The binder covers a helical surface of the cell division protein DivIVA from Brevibacillus, where exposed hydrophobic side chains lie among charged ones. It is a minibinder of 64 residues and meets this surface mainly with its first and third helices.

Target sequence: MSKKYFTPEEANELLPYVRAELSFMQEAKRTFYKLYQQREEVKKLLPVDESELFAVECRLEFMELEAKARITRLLEKGVQVKDVDIGLFDFPAMINGEEVLLCWREGESEITHYHGLHEGFQGRKKLE

Starting binder sequence: MDFYFPFEKIISFGANGQYERAKDLIEEYKEEFEKDDGEDDDEYAFMIRVLDRALEIIEKYENR

In silico complex, binder last:
Amino acid sequence: MSKKYFTPEEANELLPYVRAELSFMQEAKRTFYKLYQQREEVKKLLPVDESELFAVECRLEFMELEAKARITRLLEKGVQVKDVDIGLFDFPAMINGEEVLLCWREGESEITHYHGLHEGFQGRKKLE
Amino acid sequence: MDFYFPFEKIISFGANGQYERAKDLIEEYKEEFEKDDGEDDDEYAFMIRVLDRALEIIEKYENR
């Protein structure tokens, strides 16, 4: 897989896609939890409701496969997923000949910060 | 792809114990995807993996 370096403009153009993928990931996490709980409740029935168990197991498997496929496609675009719960994403970039990471967090209208490869969100600086 | 997408028919047949109908529908979808030259290889491979996994689940329940 080729390494991609983003300009701030390129990364900002991709944000609608990244936002959609984040929304999916967060909803998939909630749905997985609900389906897992449903599966455990069905297993306690006497007798077990085989129809419901089959449906829940299928939905869990399909959700896992879709989530894996979508994460793979996001990584193939060069985006680094840092934290789904708080919505933290990094975009490899070159600034003044140095490799850095453009940093976006959910709630920010555009990418305005970056940090070094070995720094995290706490060490980020404003783009200028 | 939405995780509640068009495989709900397969789930419904399997949940009702209609395993042969579920398997027939899986094969129908596989044939339809093989004929659709508008899909790229990655999407085709993903859809085939989903259908194969569905078949595995159906066979597990059919043989229990």

All structures and outcomes here are model predictions, and none comes from an experiment. Each step makes one or more substitutions in the current lead, the best design so far, and is judged against it. Substituted residues always belong to the binder, and the partners they touch belong to the target.

Problem: Ile11, on the first helix, rests against the target's Ala55, Cys58 and Phe62. What does the smaller side chain of Ile11→Val do?

Solution: The substitution is predicted to be harmless, and the starting design remains the lead. Valine keeps Ala55 and Cys58 but no longer reaches Phe62, so that particular contact seems dispensable.

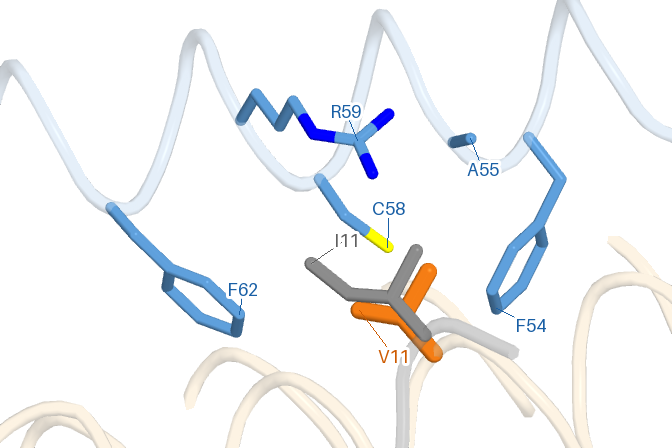
Ile11→Val near target Ala55, Cys58 and Phe62, with the old side chain in gray, the new one in orange and target residues in blue. Each close-up shows one of several predicted models, with close polar atoms joined by dashes; the description keeps to bonds found in a majority of the models.

Problem: Met1, in the opening loop, lies against Glu66, while Glu8 on the first helix forms a salt bridge with Arg59. How does Met1→Lys + Glu8→Arg fare?

Solution: Predicted binding is unchanged, and neither substitution is kept. Both new residues lack a steady partner on the target, which suggests that the old contacts contribute little at this stage.

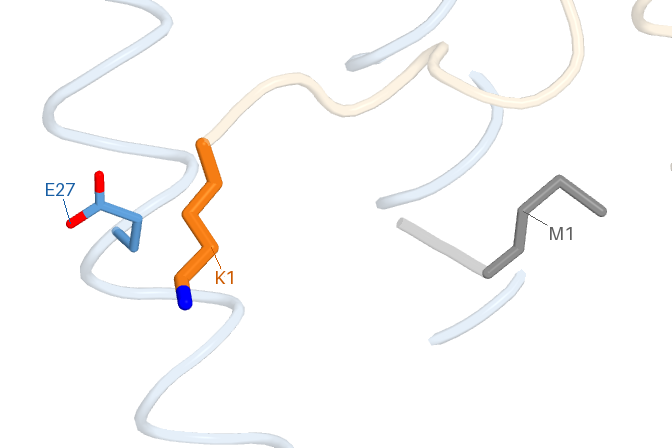
Met1→Lys with target Glu27, the old binder laid onto the new pose.

Problem: Phe7, on the first helix, only grazes the target's Phe62. What follows from Phe7→Leu?

Solution: This is a predicted gain, and the variant becomes the current lead. Leu7 settles against Phe62. A branched aliphatic side chain probably fits beside the target's ring more easily than a second rigid ring does.

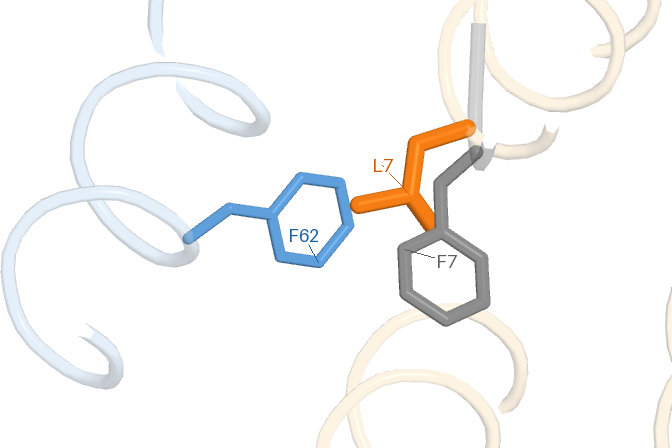
Phe7→Leu beside target Phe62.

Problem: Leu55 sits on the third helix with no lasting contact to the target. Does Leu55→Phe matter?

Solution: It is predicted to weaken binding and is dropped. Phenylalanine finds no partner either, so the contacts do not explain the result. The larger ring may disturb the binder's own packing.

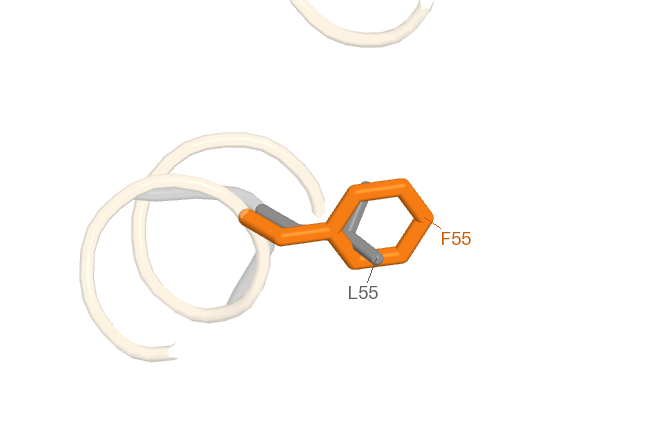
Leu55→Phe, with no target residue close enough to be drawn.

Problem: Ala15, on the first helix, lies against the target's Ser51 and makes a backbone hydrogen bond to it. What is the effect of Ala15→Thr?

Solution: The calculation disfavors it, and Ala15 stays. The model cannot place this variant on the target with confidence. A backbone hydrogen bond requires a close approach, which may leave little room for a branched side chain.

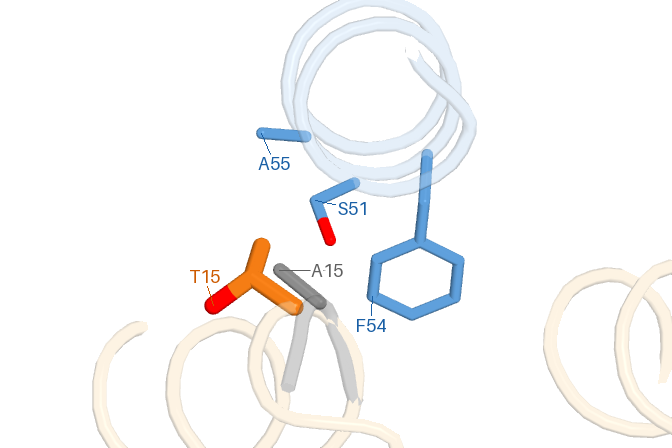
Ala15→Thr with target Ser51, Phe54 and Ala55.

Problem: Asp41 and Asp42 begin the third helix, and Arg64 ends the chain. None holds a steady target contact in the current lead. What comes of Asp41→Pro + Asp42→Leu + Arg64→Lys?

Solution: Predicted binding is improved, and all three are carried forward. Leu42 packs against Thr72 and Arg73, Lys64 forms a salt bridge with Glu50, and Pro41 stays clear of the target. The binder's Asp40 also pairs with Arg73, its Ile11 reaches Arg59, and its Arg53 lies along Glu61.

Leucine can cover the nonpolar parts of threonine and arginine, and it removes a negative charge near the target's Glu76. Proline often suits the start of a helix. Either could help, but this step cannot divide the credit among the three.

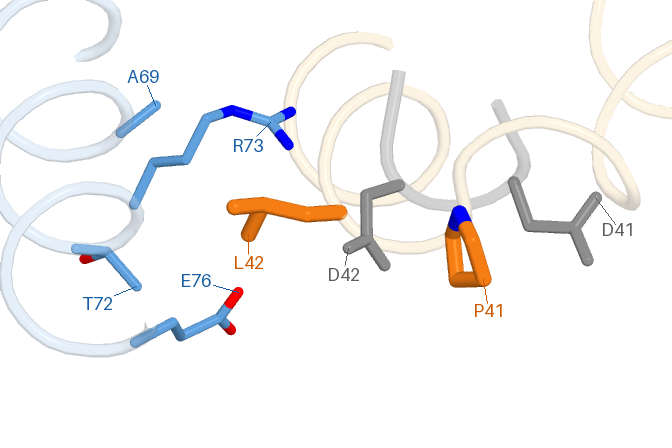
Asp42→Leu and Asp41→Pro near target Ala69, Thr72, Arg73 and Glu76.

Problem: In this new lead, Ala15 still touches Ser51 and hydrogen-bonds to it through the backbone. How does Ala15→Thr behave here?

Solution: It is again predicted to be harmful, so alanine is retained. This time the complex is modelled with confidence, and threonine keeps both interactions with Ser51 while also touching Phe54 and Ala55. Those added contacts may reflect crowding, since touching more residues need not mean fitting better.

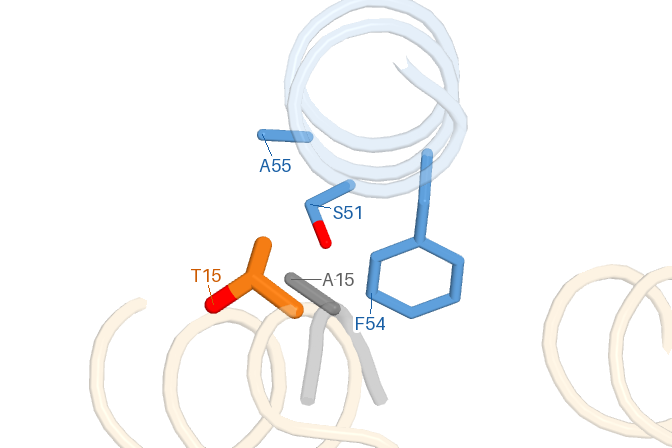
Ala15→Thr beside target Ser51, Phe54 and Ala55.

Problem: Along the third helix, Leu42 covers Thr72 and Arg73, Phe46 spans Leu65, Glu66 and Ala69, and Ile57 meets Phe54, Cys58 and Glu61. What happens with Leu42→Tyr + Phe46→Leu + Ile57→Thr?

Solution: The result is a large predicted loss, and the lead stands. Tyr42 touches Ala69 and Arg73 and hydrogen-bonds to the Ala69 backbone, but leaves Thr72. Leu46 keeps the same partners, while Thr57 loses Glu61. The binder's Arg53 no longer packs against Glu61, and Glu57 loses both its salt bridge with binder Lys60 and its packing with binder Tyr61. Shrinking two hydrophobic side chains may loosen the whole helix, though no single substitution can be blamed.

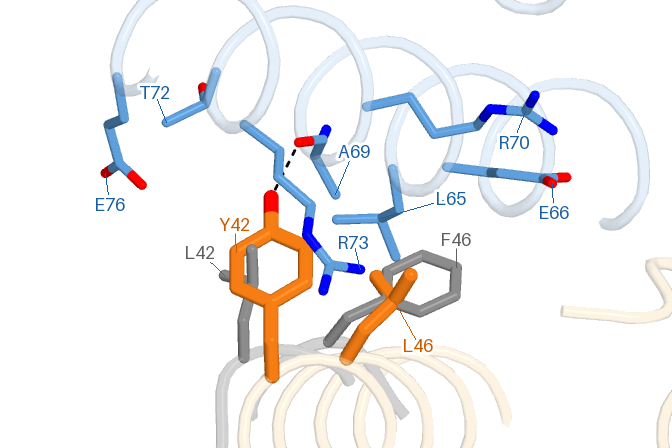
Leu42→Tyr and Phe46→Leu facing target Leu65, Glu66, Ala69, Thr72 and Arg73.

Problem: Tyr61, late in the third helix, lies against Phe54 and Glu57 and hydrogen-bonds to the latter. How does Tyr61→Lys compare?

Solution: Predicted binding is reduced, so tyrosine stays. Lysine could in principle pair with Glu57, yet it touches only Phe54. The binder's Ile11, Arg53 and Ile57 each lose a contact too. Tyrosine probably suits this spot because it offers both a broad ring and a hydroxyl group.

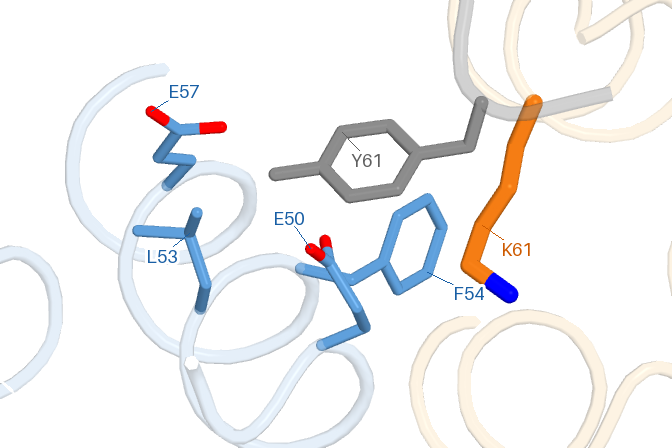
Tyr61→Lys among target Glu50, Leu53, Phe54 and Glu57.

Problem: Glu8 pairs with Arg59, Leu42 rests on Thr72 and Arg73, and Phe46 covers Leu65, Glu66 and Ala69. What does Glu8→Asp + Leu42→Tyr + Phe46→Leu bring?

Solution: The combination is disfavored by the calculation and set aside. The shorter Asp8 hardly reaches Arg59. Tyr42 lies against Arg73 and Glu76, hydrogen-bonding to the glutamate, and Leu46 retains its neighbors. The target's Glu57 again loses its salt bridge with binder Lys60 and its packing with binder Tyr61. Both steps containing Tyr42 and Leu46 are predicted losses, which casts suspicion on the pair without separating them.

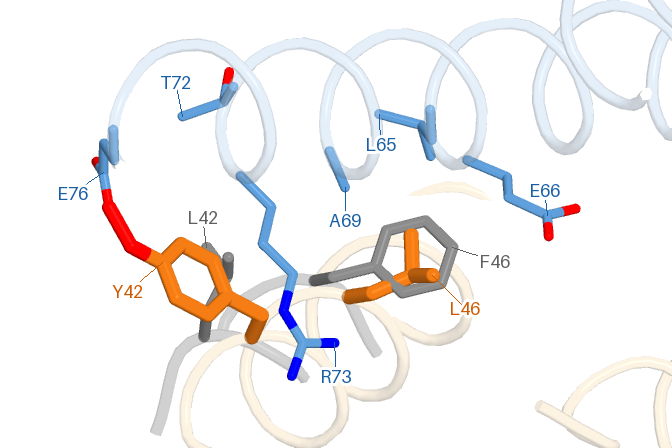
Leu42→Tyr and Phe46→Leu near target Leu65, Ala69, Arg73 and Glu76.

Problem: Phe46 stretches across Leu65, Glu66 and Ala69. What does Phe46→Ile do by itself?

Solution: A predicted loss follows, and phenylalanine remains. Isoleucine touches only Ala69, and the salt bridge from binder Lys60 to Glu57 disappears. Hydrophobicity alone seems insufficient here. A broad ring probably fills the space above the small Ala69 better, a reading that also fits the two leucine variants.

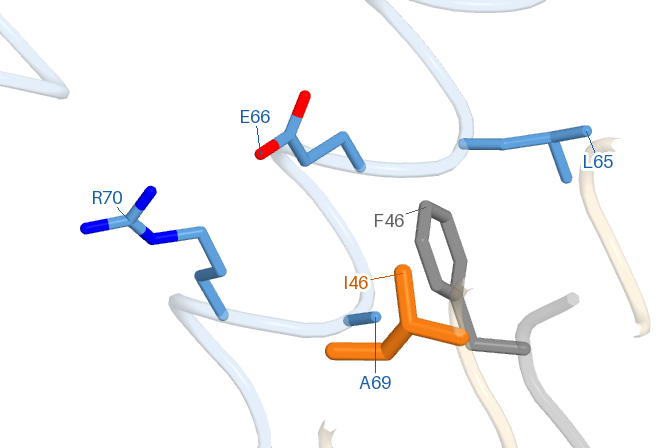
Phe46→Ile opposite target Leu65, Glu66, Ala69 and Arg70.

Problem: Phe3, in the opening loop, brushes Glu66. Ala15 sits against Ser51, and Arg49 on the third helix lies on Leu65. What is the outcome of Phe3→Arg + Ala15→Leu + Arg49→Phe?

Solution: The set is predicted to weaken binding sharply and is discarded. No reliable arrangement of the complex emerges, so new contacts cannot be read. Given the threonine results, bulk at position 15 is a plausible cause, but the other two substitutions may contribute.

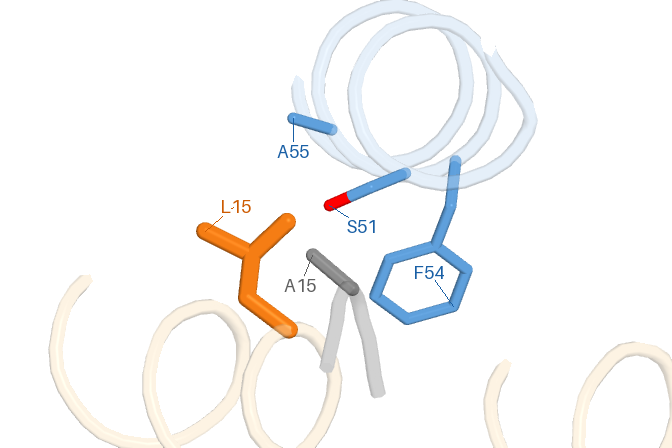
Ala15→Leu with target Ser51, Phe54 and Ala55.

Problem: Leu42 packs against Thr72 and the positively charged Arg73. How does the design respond to Leu42→Glu?

Solution: This substitution is predicted to be harmful, and leucine is kept. Glutamate gives up the packing and lands near the like charge of Glu76. The binder also loses its Asp40 and Lys60 salt bridges, along with the packing of its Arg53 on Glu61. Repulsion and lost nonpolar cover are the likely reasons.

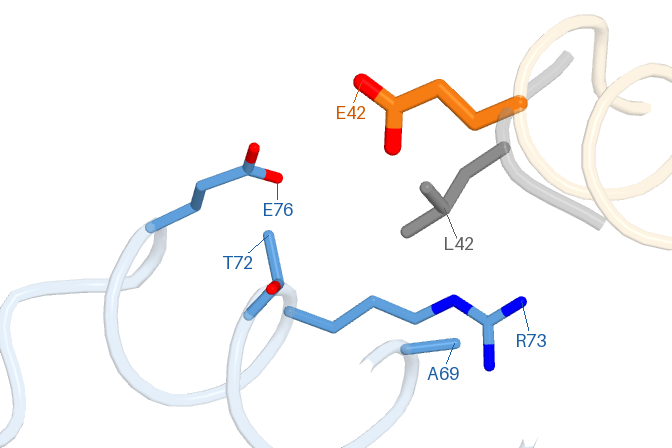
Leu42→Glu near target Thr72, Arg73 and Glu76.

Problem: Asp36, on the second helix, has no steady target partner, while Arg49 lies against Leu65. What results from Asp36→Ser + Arg49→Ala?

Solution: The calculation favors the pair, and both enter the current lead. Ser36 stays away from the target and Ala49 only skims Leu65, so no new contact accounts for the gain. Alanine suits helices and removes a long, charged side chain from beside a hydrophobic residue, but its share cannot be separated from that of serine.

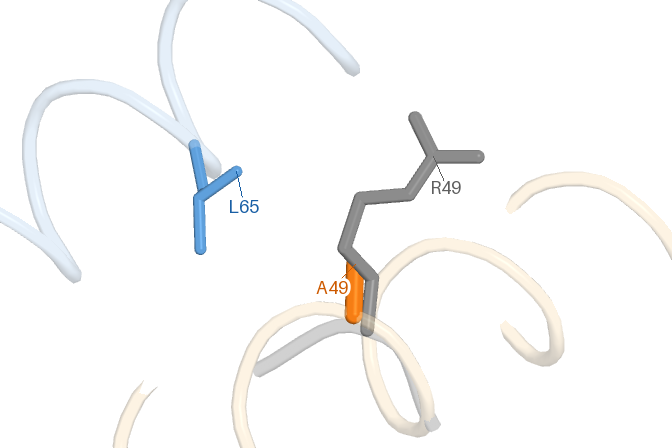
Arg49→Ala beside target Leu65.

Problem: Glu43, early in the third helix, makes only glancing contact with Arg73. What does Glu43→Val change?

Solution: Predicted binding stays about the same, and the substitution is not adopted. Valine is just as marginal a neighbor of Arg73, so the charge at this peripheral position appears to matter little.

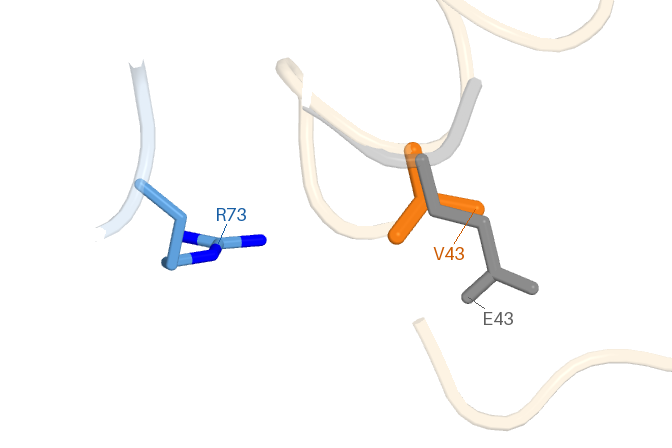
Glu43→Val near target Arg73.

Problem: Leu7 touches Phe62, and Ile11 touches Ala55, Cys58, Arg59 and Phe62. How does Leu7→Gln + Ile11→Leu turn out?

Solution: Together they are predicted to be harmless, leaving the lead as it is. Gln7 still lies on Phe62, and Leu11 keeps Cys58 and Phe62. The binder's Glu8 loses its salt bridge, while its Asp2 gains one with Arg70 and its Phe3 meets Ala69 and Arg70. These shifts may offset one another, and this side of the interface seems fairly adaptable.

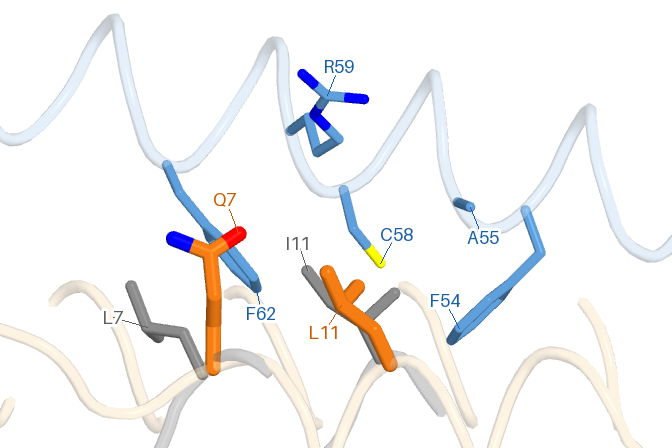
Ile11→Leu and Leu7→Gln facing target Ala55, Cys58, Arg59 and Phe62.

Problem: Leu42 still covers Thr72 and Arg73 in the lead that now carries Ser36 and Ala49. What does Leu42→Glu do in this setting?

Solution: Predicted binding is greatly reduced, and Leu42 stays. Glutamate does form a salt bridge with Arg73 this time, but remains close to Glu76. The binder's Met1 picks up Phe24 and Met63, while its Arg53, Lys60 and Tyr61 each lose a contact. One attractive charge pair apparently cannot make up for lost packing and a repulsive neighbor.

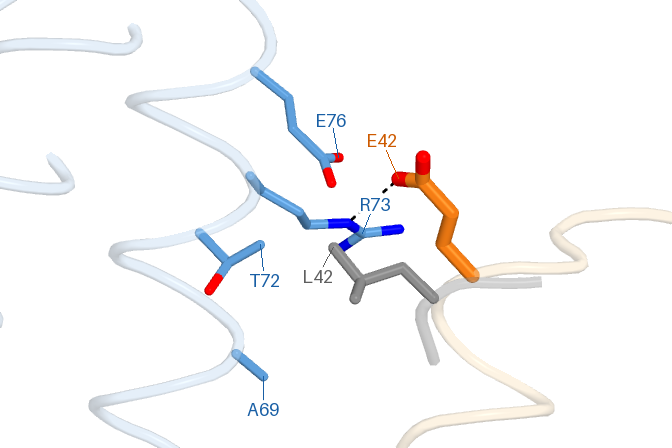
Leu42→Glu beside target Ala69, Thr72, Arg73 and Glu76.

Problem: Ala54, in the middle of the third helix, touches the target's Phe62. What is the effect of Ala54→Leu?

Solution: It is predicted to strengthen binding and joins the current lead. Leu54 packs against Cys58. Phe62 now meets the binder's Phe46 and parts from its Ile11. The larger side chain probably fills spare room at the hydrophobic center, with its neighbors adjusting around it.

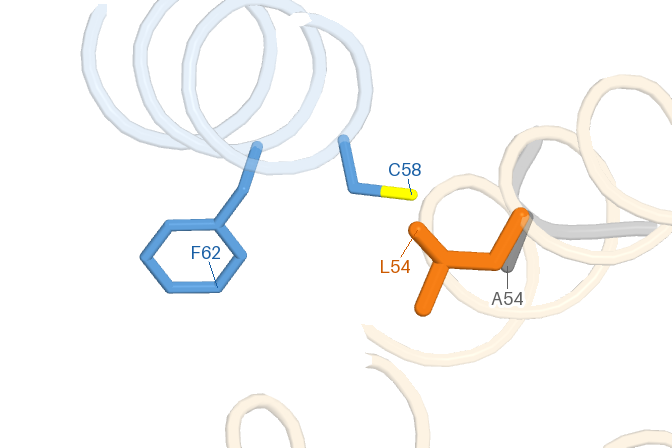
Ala54→Leu with target Cys58 and Phe62.

Problem: On the first helix, Ile11 lies against Ala55, Cys58 and Arg59, Gly14 grazes Phe54, and Ala15 meets Ser51. What happens with Ile11→Phe + Gly14→Ile + Ala15→Thr?

Solution: A large predicted loss results, and none is kept. The model finds no trustworthy placement for the binder. Three larger side chains on one face may hold the helix off the target. Thr15 is already disfavored alone, so the separate effects of the other two are unknown.

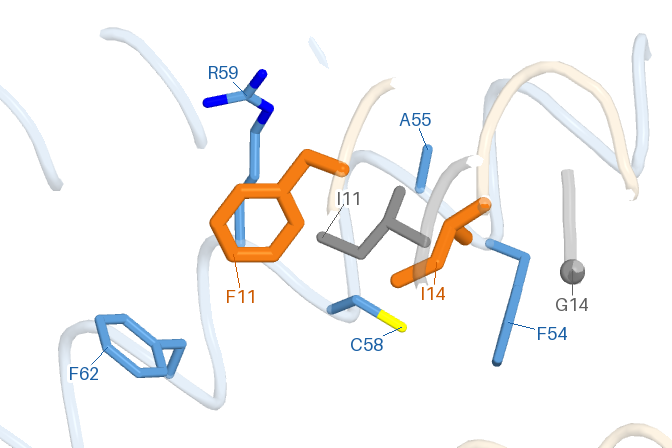
Ile11→Phe and Gly14→Ile opposite target Phe54, Ala55, Cys58, Arg59 and Phe62.

The best design overall carries Phe7→Leu + Asp36→Ser + Asp41→Pro + Asp42→Leu + Arg49→Ala + Ala54→Leu + Arg64→Lys. Its predicted binding is much improved over the start, and its interface is modelled with confidence.

Final binder sequence: MDFYFPLEKIISFGANGQYERAKDLIEEYKEEFEKSDGEDPLEYAFMIAVLDRLLEIIEKYENK

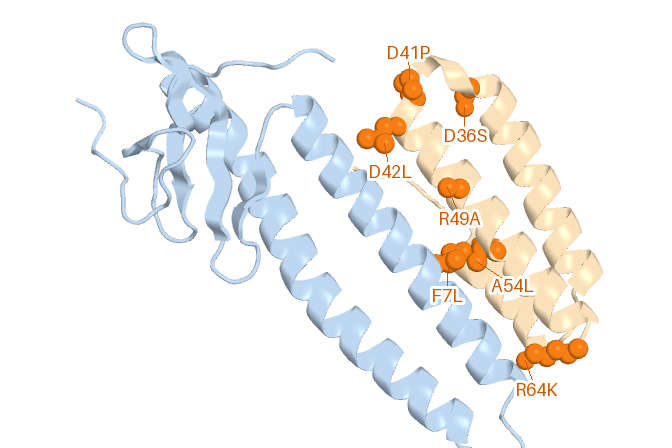
The final complex, with the target in pale blue, the binder in pale orange and side chains that differ from the start as orange spheres.

On this target, the predictions favor hydrophobic cover of the strip through Phe54, Cys58, Phe62, Leu65 and Ala69. The binder supplies it with an aromatic ring at position 46, leucine at 54, and Val50, Ile57 and Ile58 around them. Position 7 prefers leucine to phenylalanine, while position 11 tolerates medium-sized aliphatic residues. At the two ends, the calculation favors leucine at 42 over the target's Thr72 and Arg73, tyrosine at 61 against its Phe54 and Glu57, and a small alanine at 15 beside its Ser51.

Salt bridges border this strip, joining binder Glu8, Asp40, Arg53, Lys60 and Lys64 to target Arg59, Arg73, Glu61, Glu57 and Glu50, respectively, although the first appears dispensable. The predictions argue against added bulk at binder position 15, a negative charge at 42, loss of the rings at 46 and 61, and phenylalanine at 55, even though that position makes no steady contact with the target.